Q: What is the target, and where does the binder sit?

A: It is a carboxymuconolactone decarboxylase family protein from Hyphomicrobiales. The binder, a nanobody, sits against helices and an adjoining loop, on a surface mixing charged and hydrophobic side chains. All structures and binding effects here are computed, not measured, and may be mistaken.

Q: The target sequence is: MTPRIPQLDYAEAGEDVRAAHDEEMRLRGRMTNMKRTLLHSPPALRIYGEWFTLRDQLLPVLGNRAILLFAQAICRASRSRVGASFMQRALIQSGEDPDHLAPTEAETALIALGAALGTDPQSVPDPVWDRVAALYPDKTLVDLTAFAGLMVATNLFTDVVRTEFDPELEPFAVTFPDQAR

The starting nanobody, numbered sequentially rather than by an antibody scheme, is: QVQLQESGGGLVQAGGSLKLSCTASGLILSISIQGWFRQIARKKREFVASIDLFFDRVNYLDSVKGRFIISRDDAKNTLYLQMNSLKPEDTAVYYCAAATKYDEVMTAGNVDYWGQGTQVTVSS

Co-folded model of the target and the binder:
């Protein structure tokens, strides 16, 4: 499918867009097709980039693998090909086999919460929430929920604007049975 | 078996700029974090900058923050280090580095693959 919004290229951009591009490269070192689309609006690029800020808040509490498993559960439940493929790449490159994971009890609780959030946040079962809430203080629960919100927002953005699949994701592509290829 | 090849070193006057490149080949899907180290004569290799491939997280040695920028071109499988406002104390052999196990902190001890190194010389 053709993207609904064309990616923005640095060479053709105005001064404020080039500044936003340069700052993202300084902060995170890579441009993705989603970021090249967000560049049309520097504030949108910065706001969606707060996903990384929330990830950093969670990292000392959850650890890297738990964050990835939580995010992947959200992406798979949302049926986001782009989002799920980025998380698949991250899991594989961290040394995990996504098809043969042995989650801890904490990770199992987070996966269940992530799946519920990605499916329908108004229908999150109390036992699913309570299991996670028993493990973490209120600050972490806020960070988890806010991170999930940005993960869902990221998935919504890429799906609605039909972001082109990044070529470097092809070896890690996640597909859903009823999606057109 | 990952092979790393650096390029872009050379001689430059203080205040100048250089851009280093590092192309990776072989089992590149096993790499979780890449970075740059440097070795000033007779000293241990010191961390300069890293980029992880999970979360686009970059880290810098404090003395190079704001002057050096690490980045990747994923399509070319190439890591870059843009070095601006170079100082004589930046003179070193610069090494491309890759690790297969993710760690929040890249150290010489957790590096699995090293490049051959490229000399950067900054004259007064």
């Amino acid at each position: 499918m053709t993207p609904r919004i064309p990616q923005l290229d640095y060479a053709e951009a105005g001064e404020d867009v080039r500044a936003a591009h340069d700052e993202e490269m300084r902060l995170r070192g890579r441009m993705t097709n989603m970021k090249r689309t967000l560049l049309h609006s520097p504030p949108a690029l910065r706001i969606y980039g707060e996903w990384f800020t929330l990830r950093d808040q969670l990292l000392p509490v959850l650890g890297n693998r738990a964050i990835l498993l939580f995010a992947q559960a959200i992406c798979r439940a949302s049926r986001s090909r782009v989002g799920a493929s980025f998380m698949q790449r991250a899991l594989i490159q961290s040394g995990e086999d996504p098809d043969h994971l042995a989650p801890t009890e904490a990770e199992t609780a987070l996966i269940a919460l992530g799946a519920a959030l990605g499916t329908d946040p108004q229908s999150v079962p109390d036992p699913v929430w309570d299991r996670v809430a028993a493990l973490y203080p209120d600050k972490t629960l806020v960070d988890l929920t806010a991170f999930a919100g940005l993960m869902v927002a990221t998935n919504l953005f890429t799906d609605v604007v039909r972001t082109e699949f990044d070529p470097e994701l092809e070896p890690f592509a996640v597909t859903f049975p009823d999606q057109a290829r | 078996q990952v092979q790393l090849q650096e390029s872009g070193g050379g001689l430059v006057q203080a205040g100048g700029s250089l851009k280093l490149s590092c192309t990776a080949s072989g089992l590149i899907l096993s790499i979780s974090i890449q970075g740059w180290f440097r070795q000033i004569a007779r000293k241990k290799r010191e961390f300069v900058a890293s980029i992880d491939l999970f979360f686009d997280r970059v880290n810098y040695l404090d003395s190079v923050k704001g002057r050096f920028i690490i980045s990747r071109d994923d399509a070319k499988n190439t890591l870059y280090l843009q070095m601006n406002s170079l100082k004589p104390e930046d003179t070193a052999v610069y090494y491309c580095a890759a690790a297969t196990k993710y760690d929040e902190v890249m150290t010489a001890g957790n590096v699995d693959y090293w490049g051959q190194g490229t000399q950067v010389t900054v004259s007064s």

Each candidate alters the incumbent, the best design so far. What does R57N in CDR2 do?

A: It scores below the incumbent. The arginine only grazes target R55, D56 and L59. Asparagine hydrogen-bonds to target R55, and binder D52 gains a backbone hydrogen bond with target R30, so the contacts don't explain the decline.

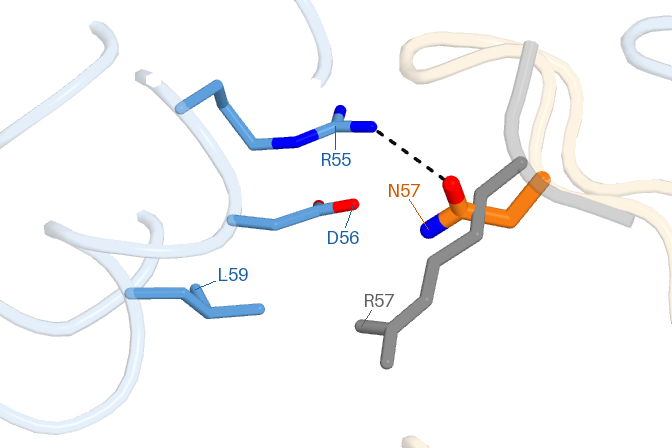
R57N beside target R55, D56 and L59, with the old side chain gray, the new one orange and target residues blue. These views use one predicted model apiece and draw its polar contacts as dashes; a bond that most other predictions lack is treated as absent in the text.

Q: And E104Y, in CDR3?

A: Computed binding goes down. Tyrosine rests against target L59, which glutamate hardly reaches, but that packing apparently doesn't make up for exchanging an acid for a bulky ring.

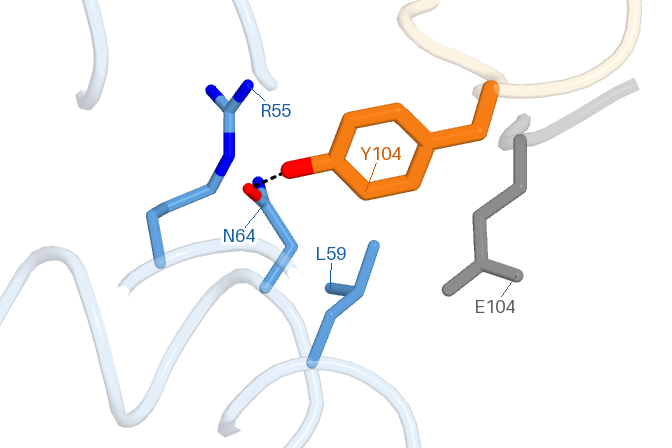
E104Y with target R55, L59 and N64.

Q: What about S32Q in CDR1?

A: It comes out behind in the prediction. Serine just brushes target Q93, whereas glutamine hydrogen-bonds to its backbone and lies against it and target S94. Binder Y102 also gains a hydrogen bond to target N64. These gains leave the drop unexplained.

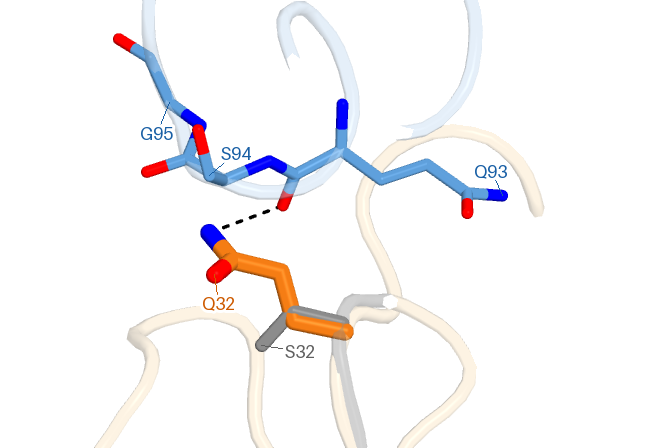
S32Q with target Q93, S94 and G95.

Q: How does L29S, also in CDR1, fare?

A: It is predicted to be tolerated, with no real gain, so leucine stays. Leucine leans on target F172, while serine only skims target F172 and Q93, suggesting that this hydrophobic contact contributes little.

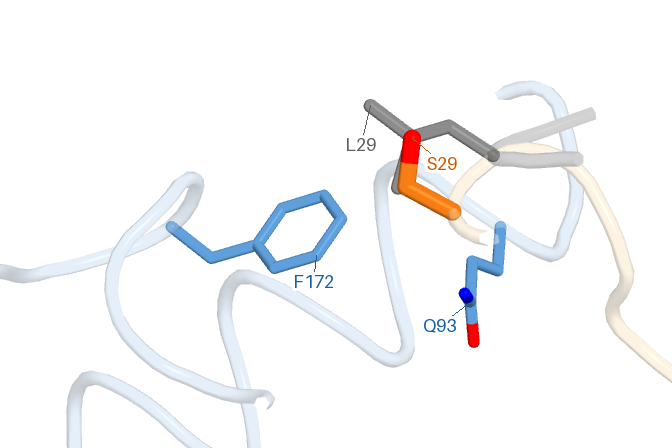
L29S with target Q93 and F172.

Q: What happens with D56K in the binder's CDR2?

A: Computed binding goes down sharply. The aspartate nestles against target R28, R30 and F52, forming salt bridges with target R30 and K35. The lysine candidate cannot be placed reliably, plausibly because it brings positive charge into an already positive pocket.

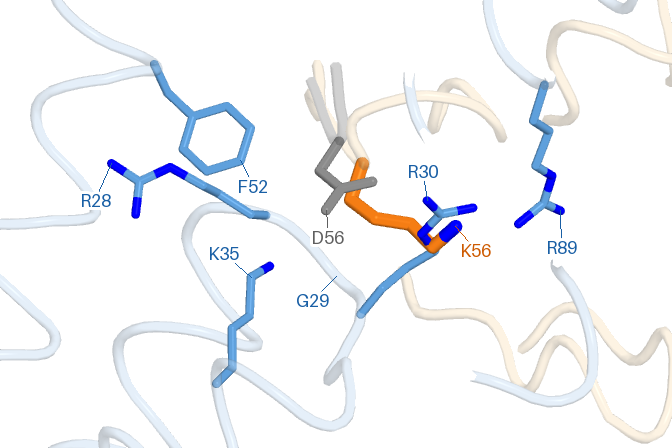
D56K laid onto the earlier design's pose, with target R28, R30, K35 and F52.

Q: And R57E in CDR2?

A: It is predicted to be severely damaging. Arginine's light contacts with target R55, D56 and L59 give way to an uncertain binding arrangement. Glutamate might repel target D56, and losing the positive charge could also account for asparagine's milder setback.

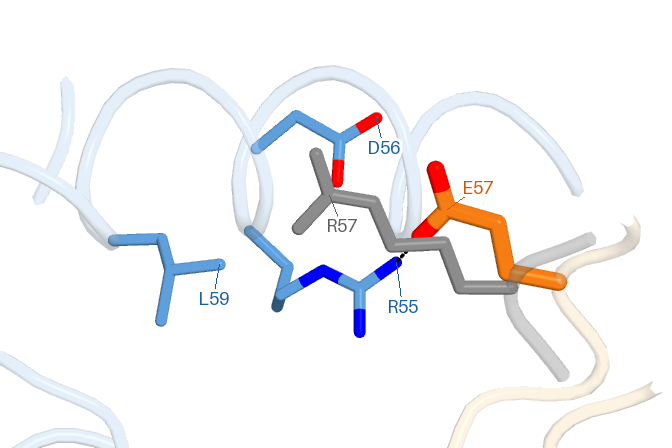
R57E with target R55, D56 and L59.

Q: What does F55Y in CDR2 do?

A: It scores about level with the incumbent, which stays. Both rings contact target W51, R55, N64 and L68, with a backbone hydrogen bond to target R55. Tyrosine adds a hydrogen bond to target N64 but loses contact with target I67, perhaps an even trade.

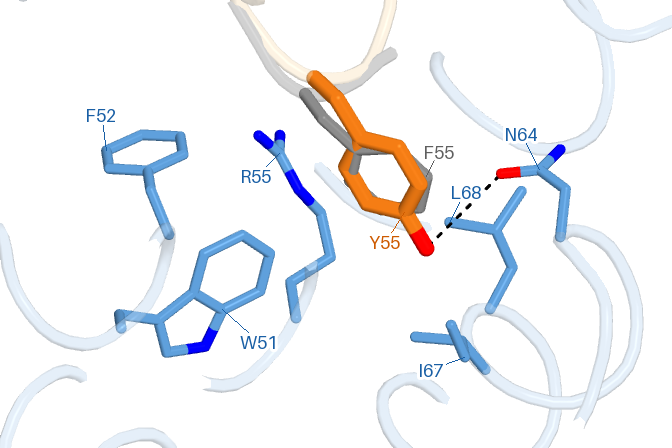
F55Y with target W51, R55, N64, I67 and L68.

Q: How about the binder substitution D56W?

A: It scores far below the incumbent. No dependable model of the complex emerges. Tryptophan cannot replace the salt bridges to target R30 and K35, and its large ring may crowd the pocket.

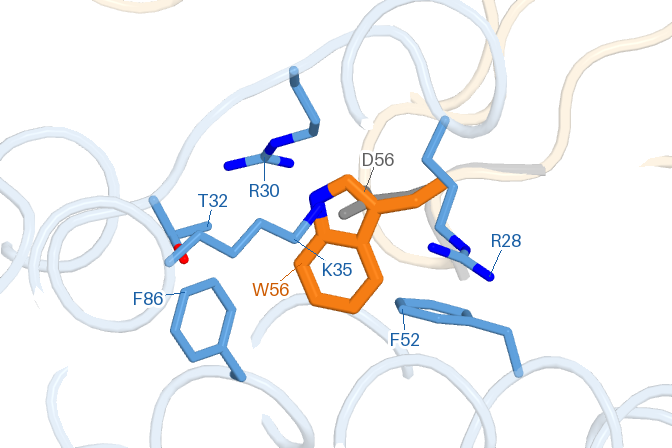
D56W with target R28, R30, K35 and F52.

Q: And V58R, further along CDR2?

A: This candidate comes out far behind in the prediction. Valine sits against target L27 and R28; with arginine, the nanobody's placement is unresolved. A long, positive side chain probably suits the neighborhood of target R28 less than a compact hydrophobic one.

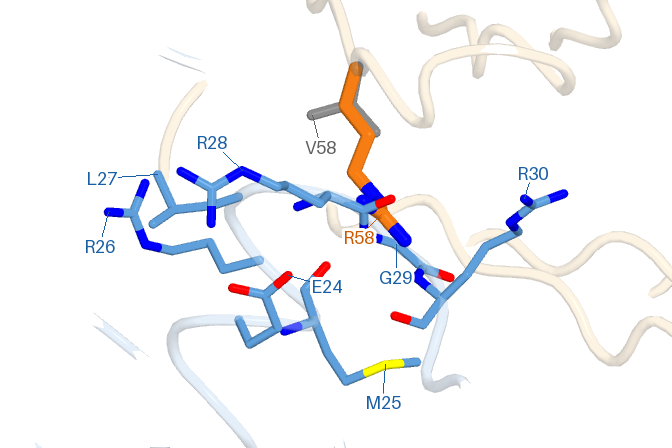
V58R laid onto the earlier design's pose, with target R26, L27 and R28.

Q: What comes of E104D in CDR3?

A: Computed binding goes up, making this the incumbent. Where glutamate only grazes target L59, the shorter aspartate packs against it and forms a salt bridge with target R55. Binder S30 gains a backbone hydrogen bond with target Q93, and binder Y102 a hydrogen bond to target R55, although binder F55 loses its backbone bond to that arginine. Shortening the acid may help the surrounding loops settle.

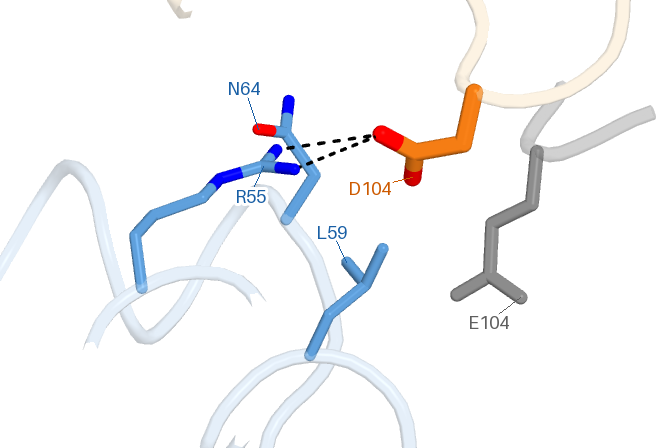
E104D with target R55, L59 and N64.

Q: With E104D carried forward, what does binder D56N do?

A: It is greatly inferior by the score. Asparagine is nearly aspartate's size but cannot form its salt bridges with target R30 and K35, and the complex has no trustworthy arrangement. This suggests that shape without negative charge is insufficient here.

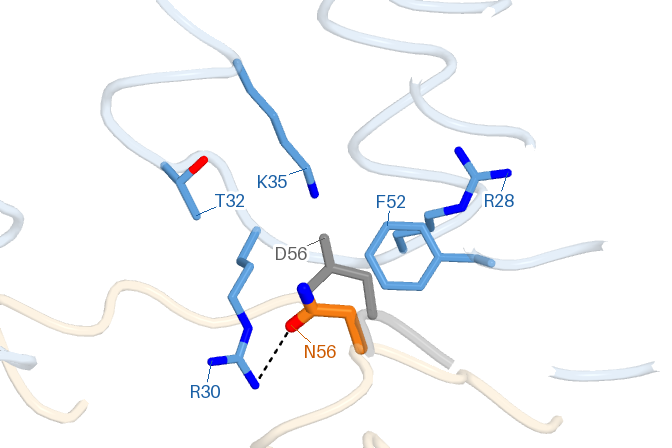
D56N with target R28, R30, K35 and F52.

Q: And F54L in CDR2?

A: It is predicted to be advantageous and joins E104D in the incumbent. Phenylalanine contacts target F86, R89, A90 and Q93, and leucine keeps all but F86. Binder L53 gains a backbone hydrogen bond with target R89, binder F55 reaches target A90, and binder S32 meets target Q93, while binder Y102 loses its bond to target R55. The smaller hydrophobic side chain may let its neighbors fit more closely.

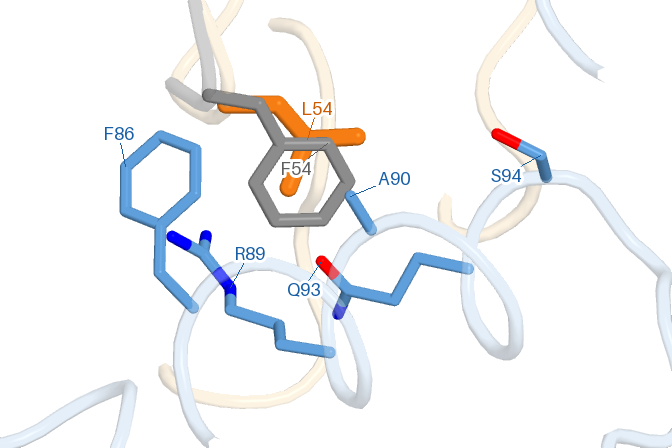
F54L with target F86, R89, A90 and Q93.

Q: How does D104Q in CDR3 compare with that incumbent?

A: It scores far lower. Both side chains lie against target L59, and aspartate's salt bridge is already absent from this incumbent's model, so direct contacts don't explain the fall. Elsewhere, binder L29 shifts from target P167 and E168 to F172, and binder S30 loses its backbone bond with target Q93. A short acid may matter through longer-range attraction or loop positioning.

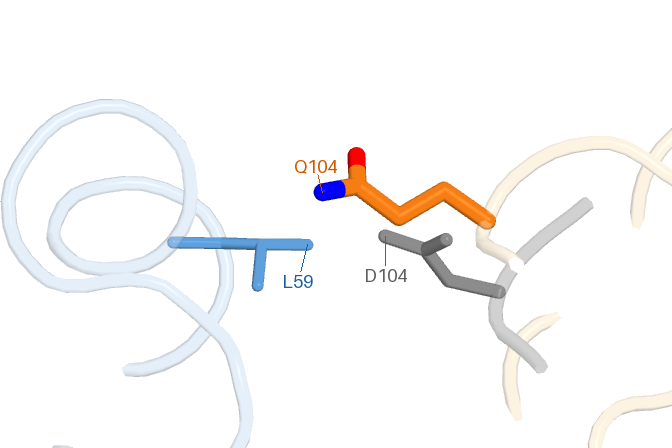
D104Q with target L59.

Q: What about L53W in CDR2?

A: Computed binding drops steeply. Leucine rests on target R30 and makes backbone hydrogen bonds with target R30 and R89; tryptophan merely packs against R89. The backbone bond between binder S30 and target Q93 also disappears. Despite some new contacts elsewhere, the bulky ring seems to disturb the loop's seating.

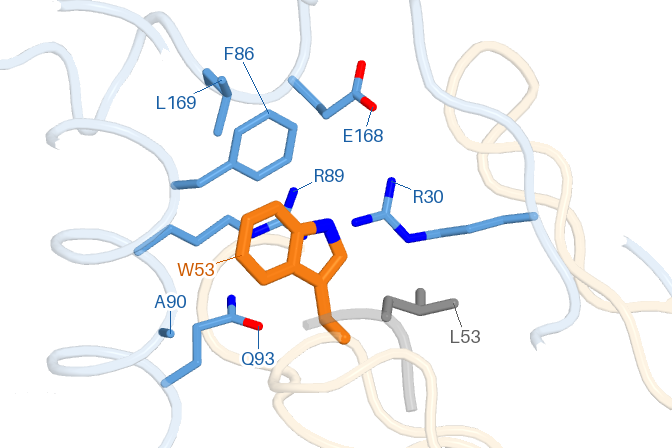
L53W with target R30, F86, R89 and Q93.

Q: And the binder substitution D56E?

A: It is predicted to be highly damaging. Glutamate keeps aspartate's packing and its salt bridges to target R30 and K35, but approaches the similarly charged target E24. Binder L29 leaves target P167 and E168, and binder S30 loses its bond with target Q93. The extra length may introduce repulsion and shift the nanobody, so charge alone appears insufficient too.

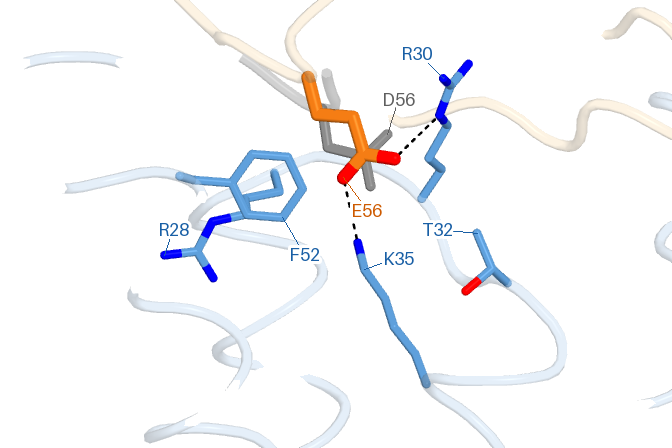
D56E with target R28, R30, K35 and F52.

Q: Which design is best overall?

A: The one carrying F54L and E104D, which scores far above the start and has a confidently predicted interface. Its sequence is: QVQLQESGGGLVQAGGSLKLSCTASGLILSISIQGWFRQIARKKREFVASIDLLFDRVNYLDSVKGRFIISRDDAKNTLYLQMNSLKPEDTAVYYCAAATKYDDVMTAGNVDYWGQGTQVTVSS

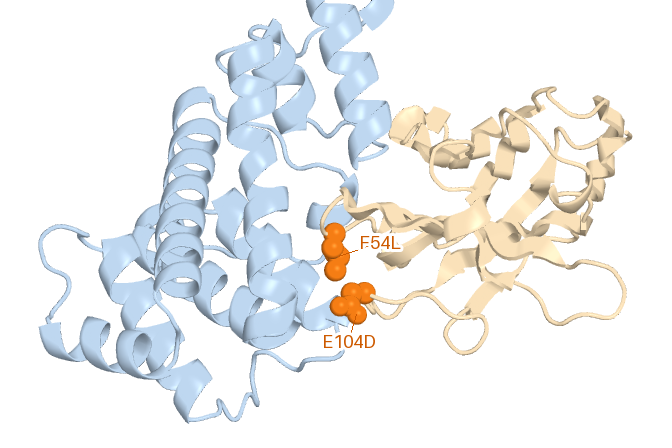
The final complex, with the target pale blue, the binder pale orange and the F54L and E104D side chains as orange spheres.

Q: What does this target want from a binder?

A: The predictions favor an interface centered on CDR2. Binder position 56 calls for aspartate, apparently for both its charge and its length, facing target R30 and K35. Around it they favor leucine at 53 and 54 near target R89, phenylalanine or tyrosine at 55 against target W51 and L68, and compact valine at 58. Arginine is preferred at binder 57, where the final model shows a salt bridge to target D56.

In CDR3, the predictions favor aspartate at 104, beside target L59. Binder framework residues R72 and D74 also engage target G29 and R30, though their importance is untested. The scores argue against replacing binder D56, removing the charge at 57 or 104, or placing tryptophan at 53 or arginine at 58. Added hydrogen bonds alone, as with S32Q, do not guarantee better computed binding.